The target was an archaeal MobA-like NTP transferase domain-containing protein.

Target sequence: MECVILAAGSSSRLGMDKALVDVGSQTLISWISRRLSSRVANITIVANESNFAEISKIVSDVNVILNRNPHEGRTGSLKVGIDSIDSSRVKDYRLLVVPVDRPGFSDSTLDHLICSEETCCPMKEGRGGHPLVLTFEDVDKVRRSSANSPLREVIEASRFEVLDRFLELNIDTPEDIINLQEKLQLVNE

Starting binder sequence: QDDFYALLAAIDDVDEKEELVYAMLQIVQREKRKLRRAERRIRRHHHHSRHARRELRRIARQMEALSEFQEALIEMIEELLQEEQ

All structures and binding changes described here were predicted by computer, and none was measured in the laboratory.

## Variant 1: Gln26Met

Gln26, on the binder's second helix, hydrogen-bonded to the backbone of target Val64 and was replaced by methionine. Of the parent sequence and the Gln26Met variant, the better predicted binder was the parent, by far. The variant could not be placed reliably on the target, possibly because methionine lacks the amide that made this bond.

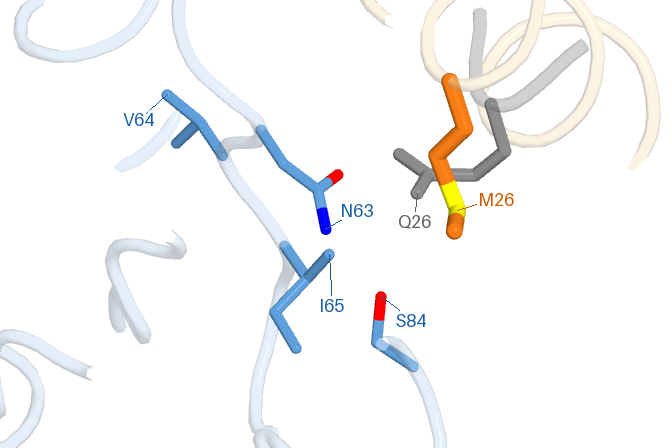
Gln26Met, with the old side chain in gray, the new one in orange, and target Asn63, Val64, Ile65 and Ser84 in blue. Each close-up shows one of several predicted models, with close polar atoms joined by dashes; the description keeps to bonds found in a majority of the models.

## Variant 2: Arg30Lys and Leu81Phe

Binder Arg30, on helix 2, had no lasting contact, and Leu81, on helix 3, only grazed target Glu49. With Arg30Lys and Leu81Phe together, the predicted affinity improved, and this variant became the parent sequence. Phe81 lay against target Glu49, Phe52 and Leu66, while Lys30 brushed target Ser87 and Ser88. The larger ring plausibly covered more hydrophobic surface, although neither replacement was tested alone.

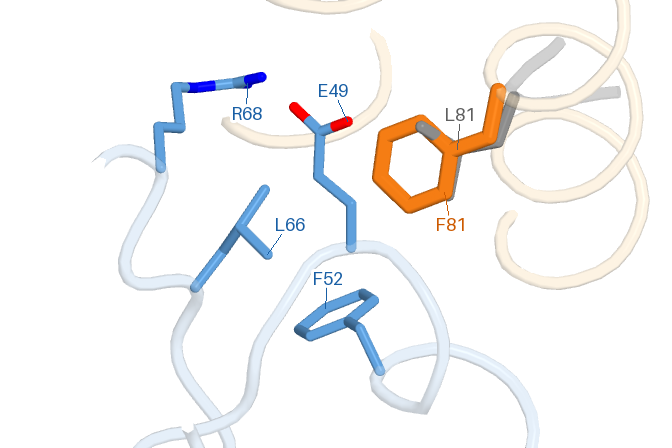
Leu81Phe with target Glu49, Phe52, Leu66 and Arg68.

## Variant 3: Gln70Arg

Gln70, on binder helix 3, made no consistent contact with the target. With Gln70Arg, the binder's modelled hold tightened, and the replacement was kept. Arg70 hydrogen-bonded to the backbone of target Ser56 and Val59 and rested against Ser60. Arginine's length and hydrogen-bond donors probably suited the backbone carbonyls at the end of this target helix. Elsewhere, binder Gln29 gained a hydrogen bond to target Asn63, and binder Arg33 a salt bridge with target Glu2.

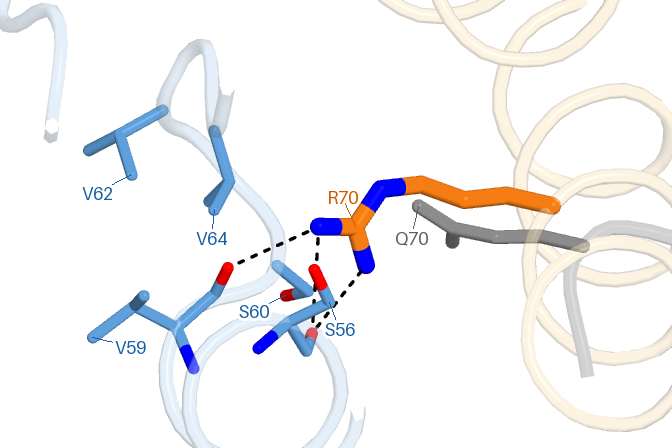
Gln70Arg with target Ser56, Val59, Ser60, Val62 and Val64.

## Variant 4: Tyr22Arg and Arg33Val

Both replacements fell on binder helix 2. Tyr22 had covered target Phe52 and Leu66 and hydrogen-bonded to the Leu66 backbone, while Arg33 had paired with target Glu2 and leaned on Asn42. Between the parent sequence and this variant, the prediction strongly favored the parent. No dependable bound arrangement emerged. Losing the aromatic packing, the salt bridge or both could have been responsible.

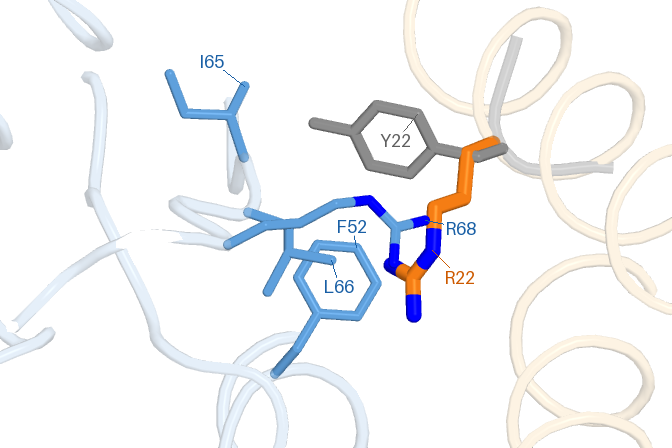
Tyr22Arg with target Phe52, Ile65, Leu66 and Arg68.

## Variant 5: Gln29Glu

Gln29, on binder helix 2, hydrogen-bonded to target Asn63 and the backbone of Val64. For the Gln29Glu variant, the computed affinity declined, so glutamine stayed. Glu29 made no persistent contact, and the links from binder Lys32 to target Ser60 and from binder Arg33 to target Glu2 also disappeared. Glutamate resembles glutamine in shape, but its charged side chain cannot donate a hydrogen bond, which this site probably required.

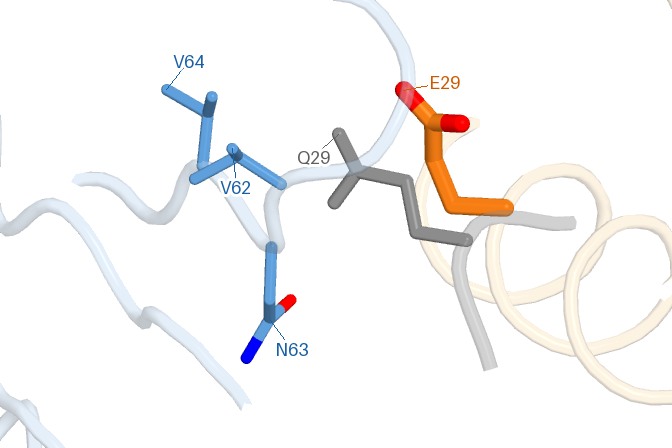
Gln29Glu with target Val62, Asn63 and Val64.

## Variant 6: Leu25Met

Leu25, on binder helix 2, sat against target Phe52. With Leu25Met, the predicted hold on the target tightened, giving a new parent sequence. Met25 touched the same ring, and its flexible, unbranched chain may have fitted it better. A like-charge approach between binder Glu18 and target Glu49 vanished, but another appeared between binder Glu78 and target Glu54, so the contacts offered no clear explanation.

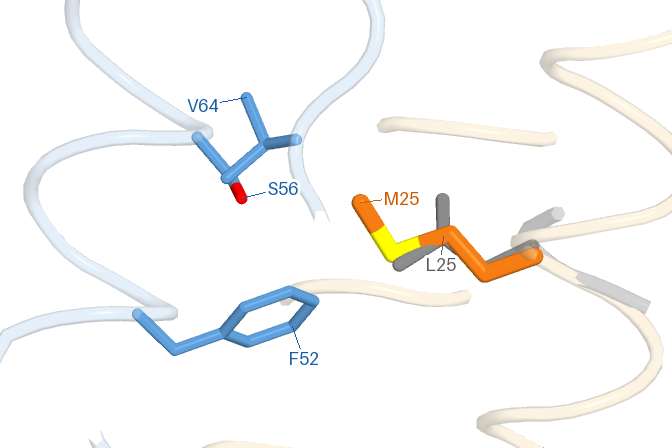
Leu25Met with target Phe52, Ser56 and Val64.

## Variant 7: Arg33Tyr

Tyrosine replaced binder Arg33, which formed a salt bridge with target Glu2 and touched Asn42. Of the two sequences, the parent was expected to bind better and was retained. Tyr33 hydrogen-bonded to target Glu2 and contacted Asn42, Ser88 and Val90, but the wider packing apparently did not repay the lost charge pair. Binder Glu18 also lost its salt bridge with target Arg68, and binder Gln26 its bond to target Val64.

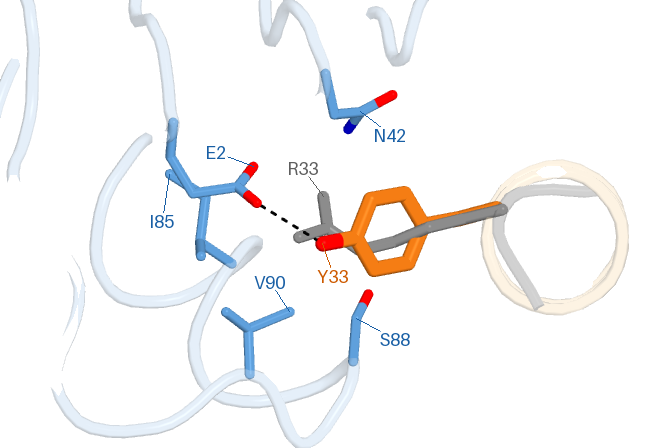
Arg33Tyr with target Glu2, Asn42, Ile85, Ser88 and Val90.

## Variant 8: Ile74Val

Ile74, on binder helix 3, nestled against Ala53, Ser56 and Lys57 of a target helix. For the Ile74Val variant, the predicted affinity rose, and valine was carried forward. Val74 touched the same residues, leaving the gain unexplained, though a smaller side chain may have let the helices sit together more comfortably.

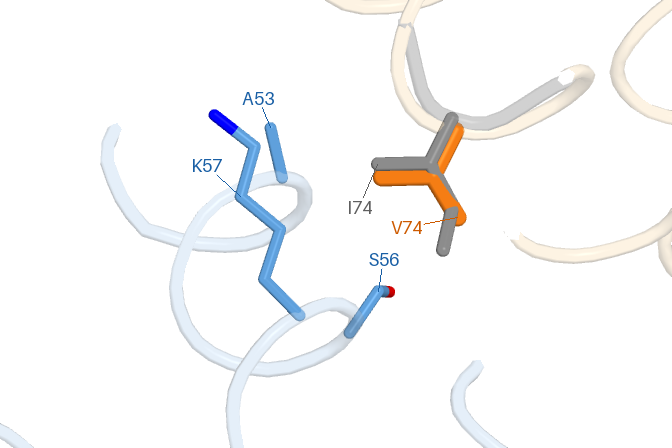
Ile74Val with target Ala53, Ser56 and Lys57.

## Variant 9: Val21Ala

Val21, on binder helix 2, had no regular partner on the target. With Val21Ala, the modelled hold was essentially unchanged, and the parent sequence stood. Ala21 found no partner either, suggesting that this side chain contributed little to the interface.

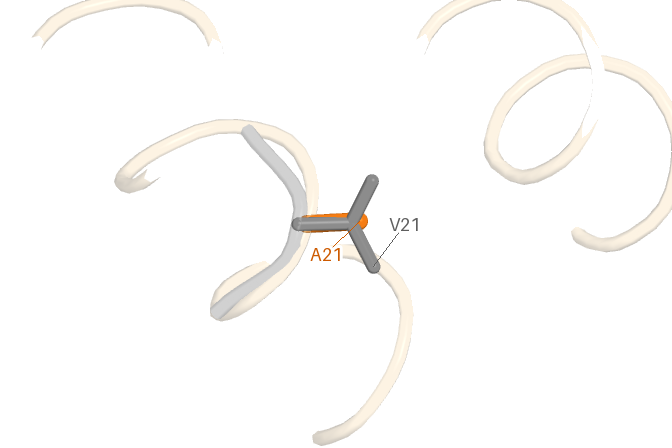
Val21Ala, with no target residue near enough to be shown.

## Variant 10: Asp15Arg and Arg37Asn

Asp15 and Arg37, both on binder helix 2 and neither in sustained contact with the target, became arginine and asparagine. Of parent and variant, the better predicted binder was the variant, and both replacements were kept. Arg15 still had no stable contact, Asn37 just reached target Asn42, and binder Gln29 gained packing against target Val64. These small changes did not explain the result or show which replacement mattered.

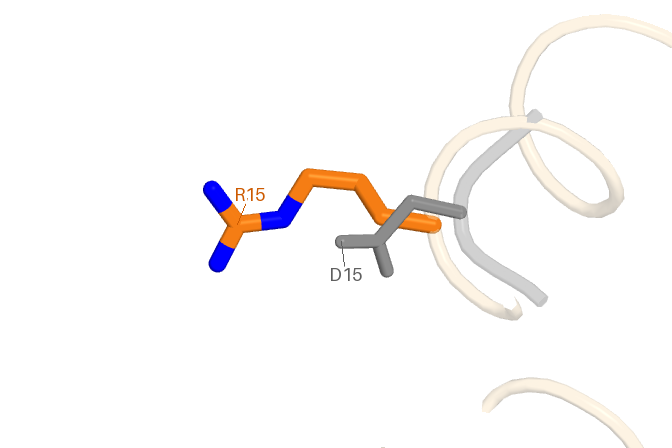
Asp15Arg, with no target residue close enough to draw.

## Variant 11: Lys30Arg and Met76Ile

Binder Lys30 by now touched and hydrogen-bonded to target Ser87, whereas Met76, on helix 3, had no lasting contact. For the variant with Lys30Arg and Met76Ile, the computed affinity held about steady, and neither replacement was adopted. Arg30 lay against target Ser88, Ile76 stayed unengaged, and binder Phe81 lost its contact with target Glu49. Position 30 seemed to accept either basic residue, unless the two replacements offset each other.

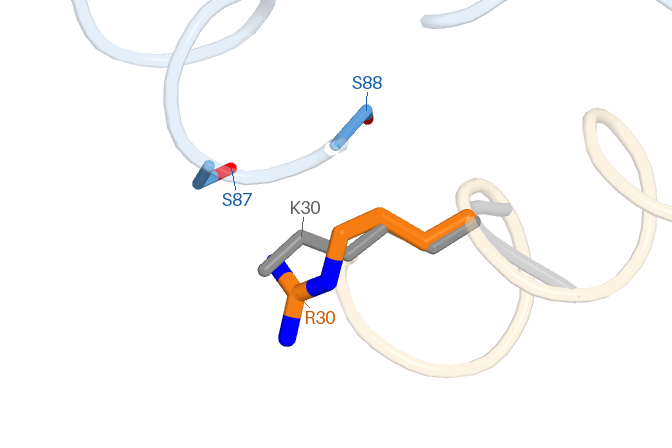
Lys30Arg with target Ser87 and Ser88.

## Variant 12: Arg33Tyr

In the current parent sequence, Arg33 paired with target Glu2 and touched both Asn42 and Ser88. With Arg33Tyr, the predicted hold loosened, so arginine remained. Tyr33 contacted the same residues and hydrogen-bonded to Glu2 and Asn42, while binder Arg70 lost its bond to the target Val59 backbone. Neutral hydrogen bonds appeared to be a poor substitute for the salt bridge.

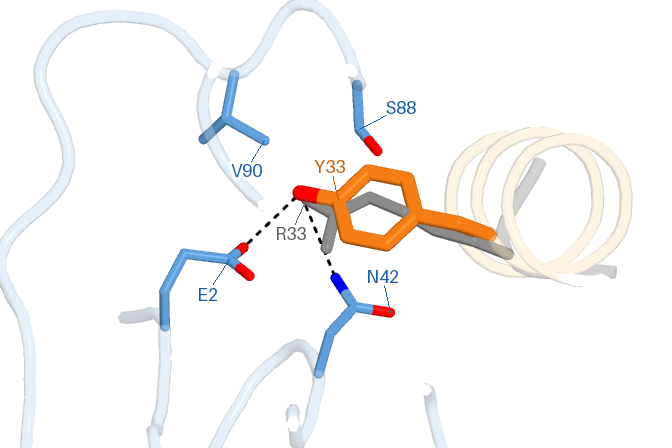
Arg33Tyr with target Glu2, Asn42, Ser88 and Val90.

## Variant 13: Arg33Tyr and Ile59Leu

This variant combined Arg33Tyr, at the binder's partner for target Glu2, with Ile59Leu, at a helix 3 position lacking any consistent target contact. Of the two sequences, the parent was the better modelled binder and was kept. Tyr33 hydrogen-bonded to target Glu2 and touched Asn42, Leu59 gained no contact, and binder Phe81 lost its packing against target Glu49. The missing positive charge was again the likely cause.

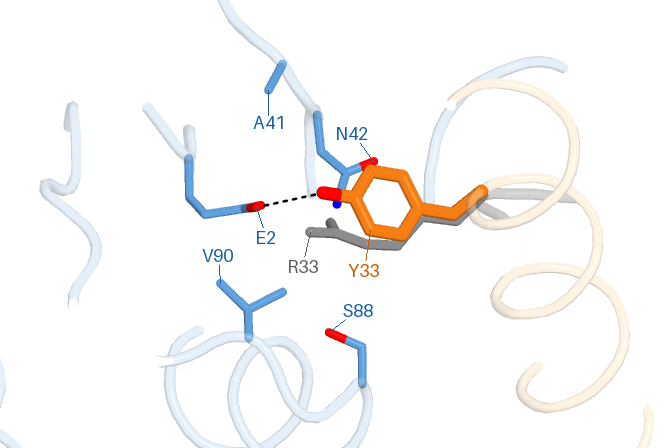
Arg33Tyr with target Glu2, Ala41, Asn42, Ser88 and Val90.

## Variant 14: Arg33Tyr and Glu78Ala

Binder Arg33 formed a salt bridge with target Glu2, and Glu78, on helix 3, formed one with target Lys57 while touching Ala53. For the variant with Arg33Tyr and Glu78Ala, the expected affinity declined, and both were discarded. Tyr33 hydrogen-bonded to target Glu2 and packed broadly, but Ala78 only skimmed its former partners. Binder Gln29, Val74 and Phe81 each lost some packing. Because Arg33Tyr was unfavorable alone, the effect of Glu78Ala remained uncertain.

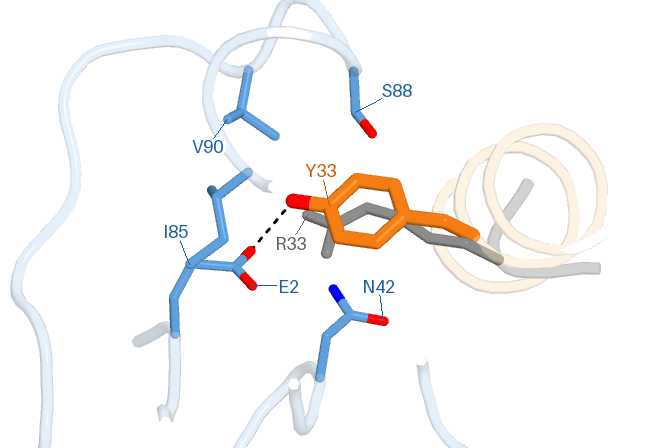
Arg33Tyr beside target Glu2, Asn42, Ile85, Ser88 and Val90.

## Variant 15: Arg70Tyr

Binder Arg70 hydrogen-bonded to the backbone of target Ser56 and Val59 and lay against Ser56 and Ser60. With Arg70Tyr, the computed hold loosened, and the parent sequence stood. Tyr70 kept only the packing against Ser56. Binder Gln29 also traded its bonds to target Asn63 and Val64 for one to the Val62 backbone. A rigid ring with one hydroxyl probably could not bridge the backbone as arginine had.

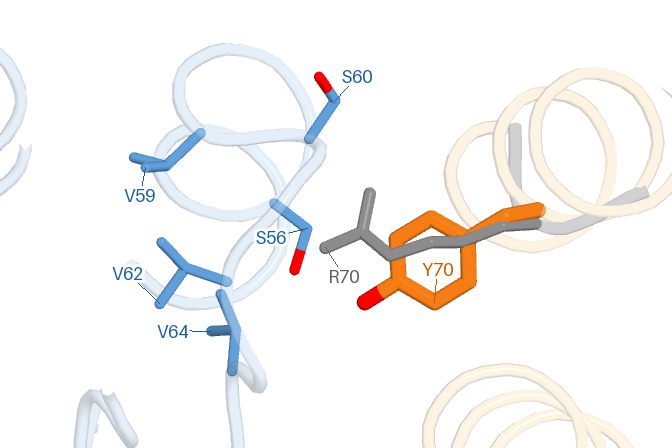
Arg70Tyr with target Ser56, Val59, Ser60, Val62 and Val64.

## The resulting design

The best design carried Asp15Arg, Leu25Met, Arg30Lys, Arg37Asn, Gln70Arg, Ile74Val and Leu81Phe. It was predicted to bind far better than the starting sequence, through a confidently modelled interface.

Final binder sequence: QDDFYALLAAIDDVREKEELVYAMMQIVQKEKRKLRNAERRIRRHHHHSRHARRELRRIARQMEALSEFREALVEMIEELFQEEQ

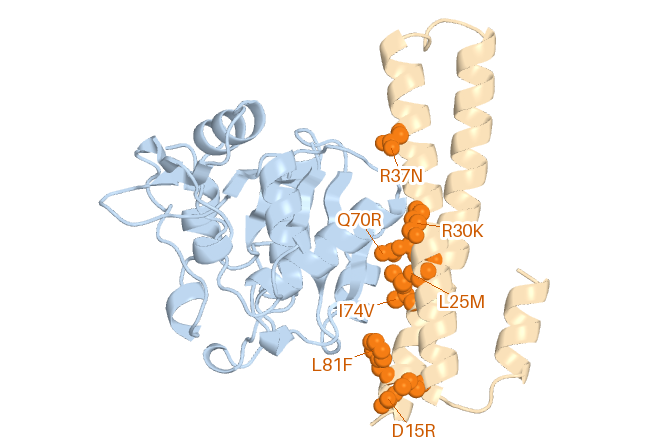
The final complex, with the target in pale blue, the binder in pale orange and the side chains that differ from the start as orange spheres.

The predictions favored a binder that surrounded target Phe52 with aromatic and hydrophobic side chains, here Tyr22, Met25, Ile77 and Phe81, and set a compact valine at position 74 against the same target helix. They also favored hydrogen bonds to exposed target backbone, from glutamines at binder positions 26 and 29 and arginine at 70. Binder position 33 did best with arginine opposite target Glu2. Binder Glu18 and Glu78 paired with target Arg68 and Lys57, although neither was tested alone.

The replacements to avoid, by these predictions, were those that removed specific polar interactions: methionine at binder position 26, glutamate at 29, and tyrosine at 70 or 33, even when the ring at 33 touched more of the target. Tyr22Arg combined with Arg33Val was also strongly disfavored.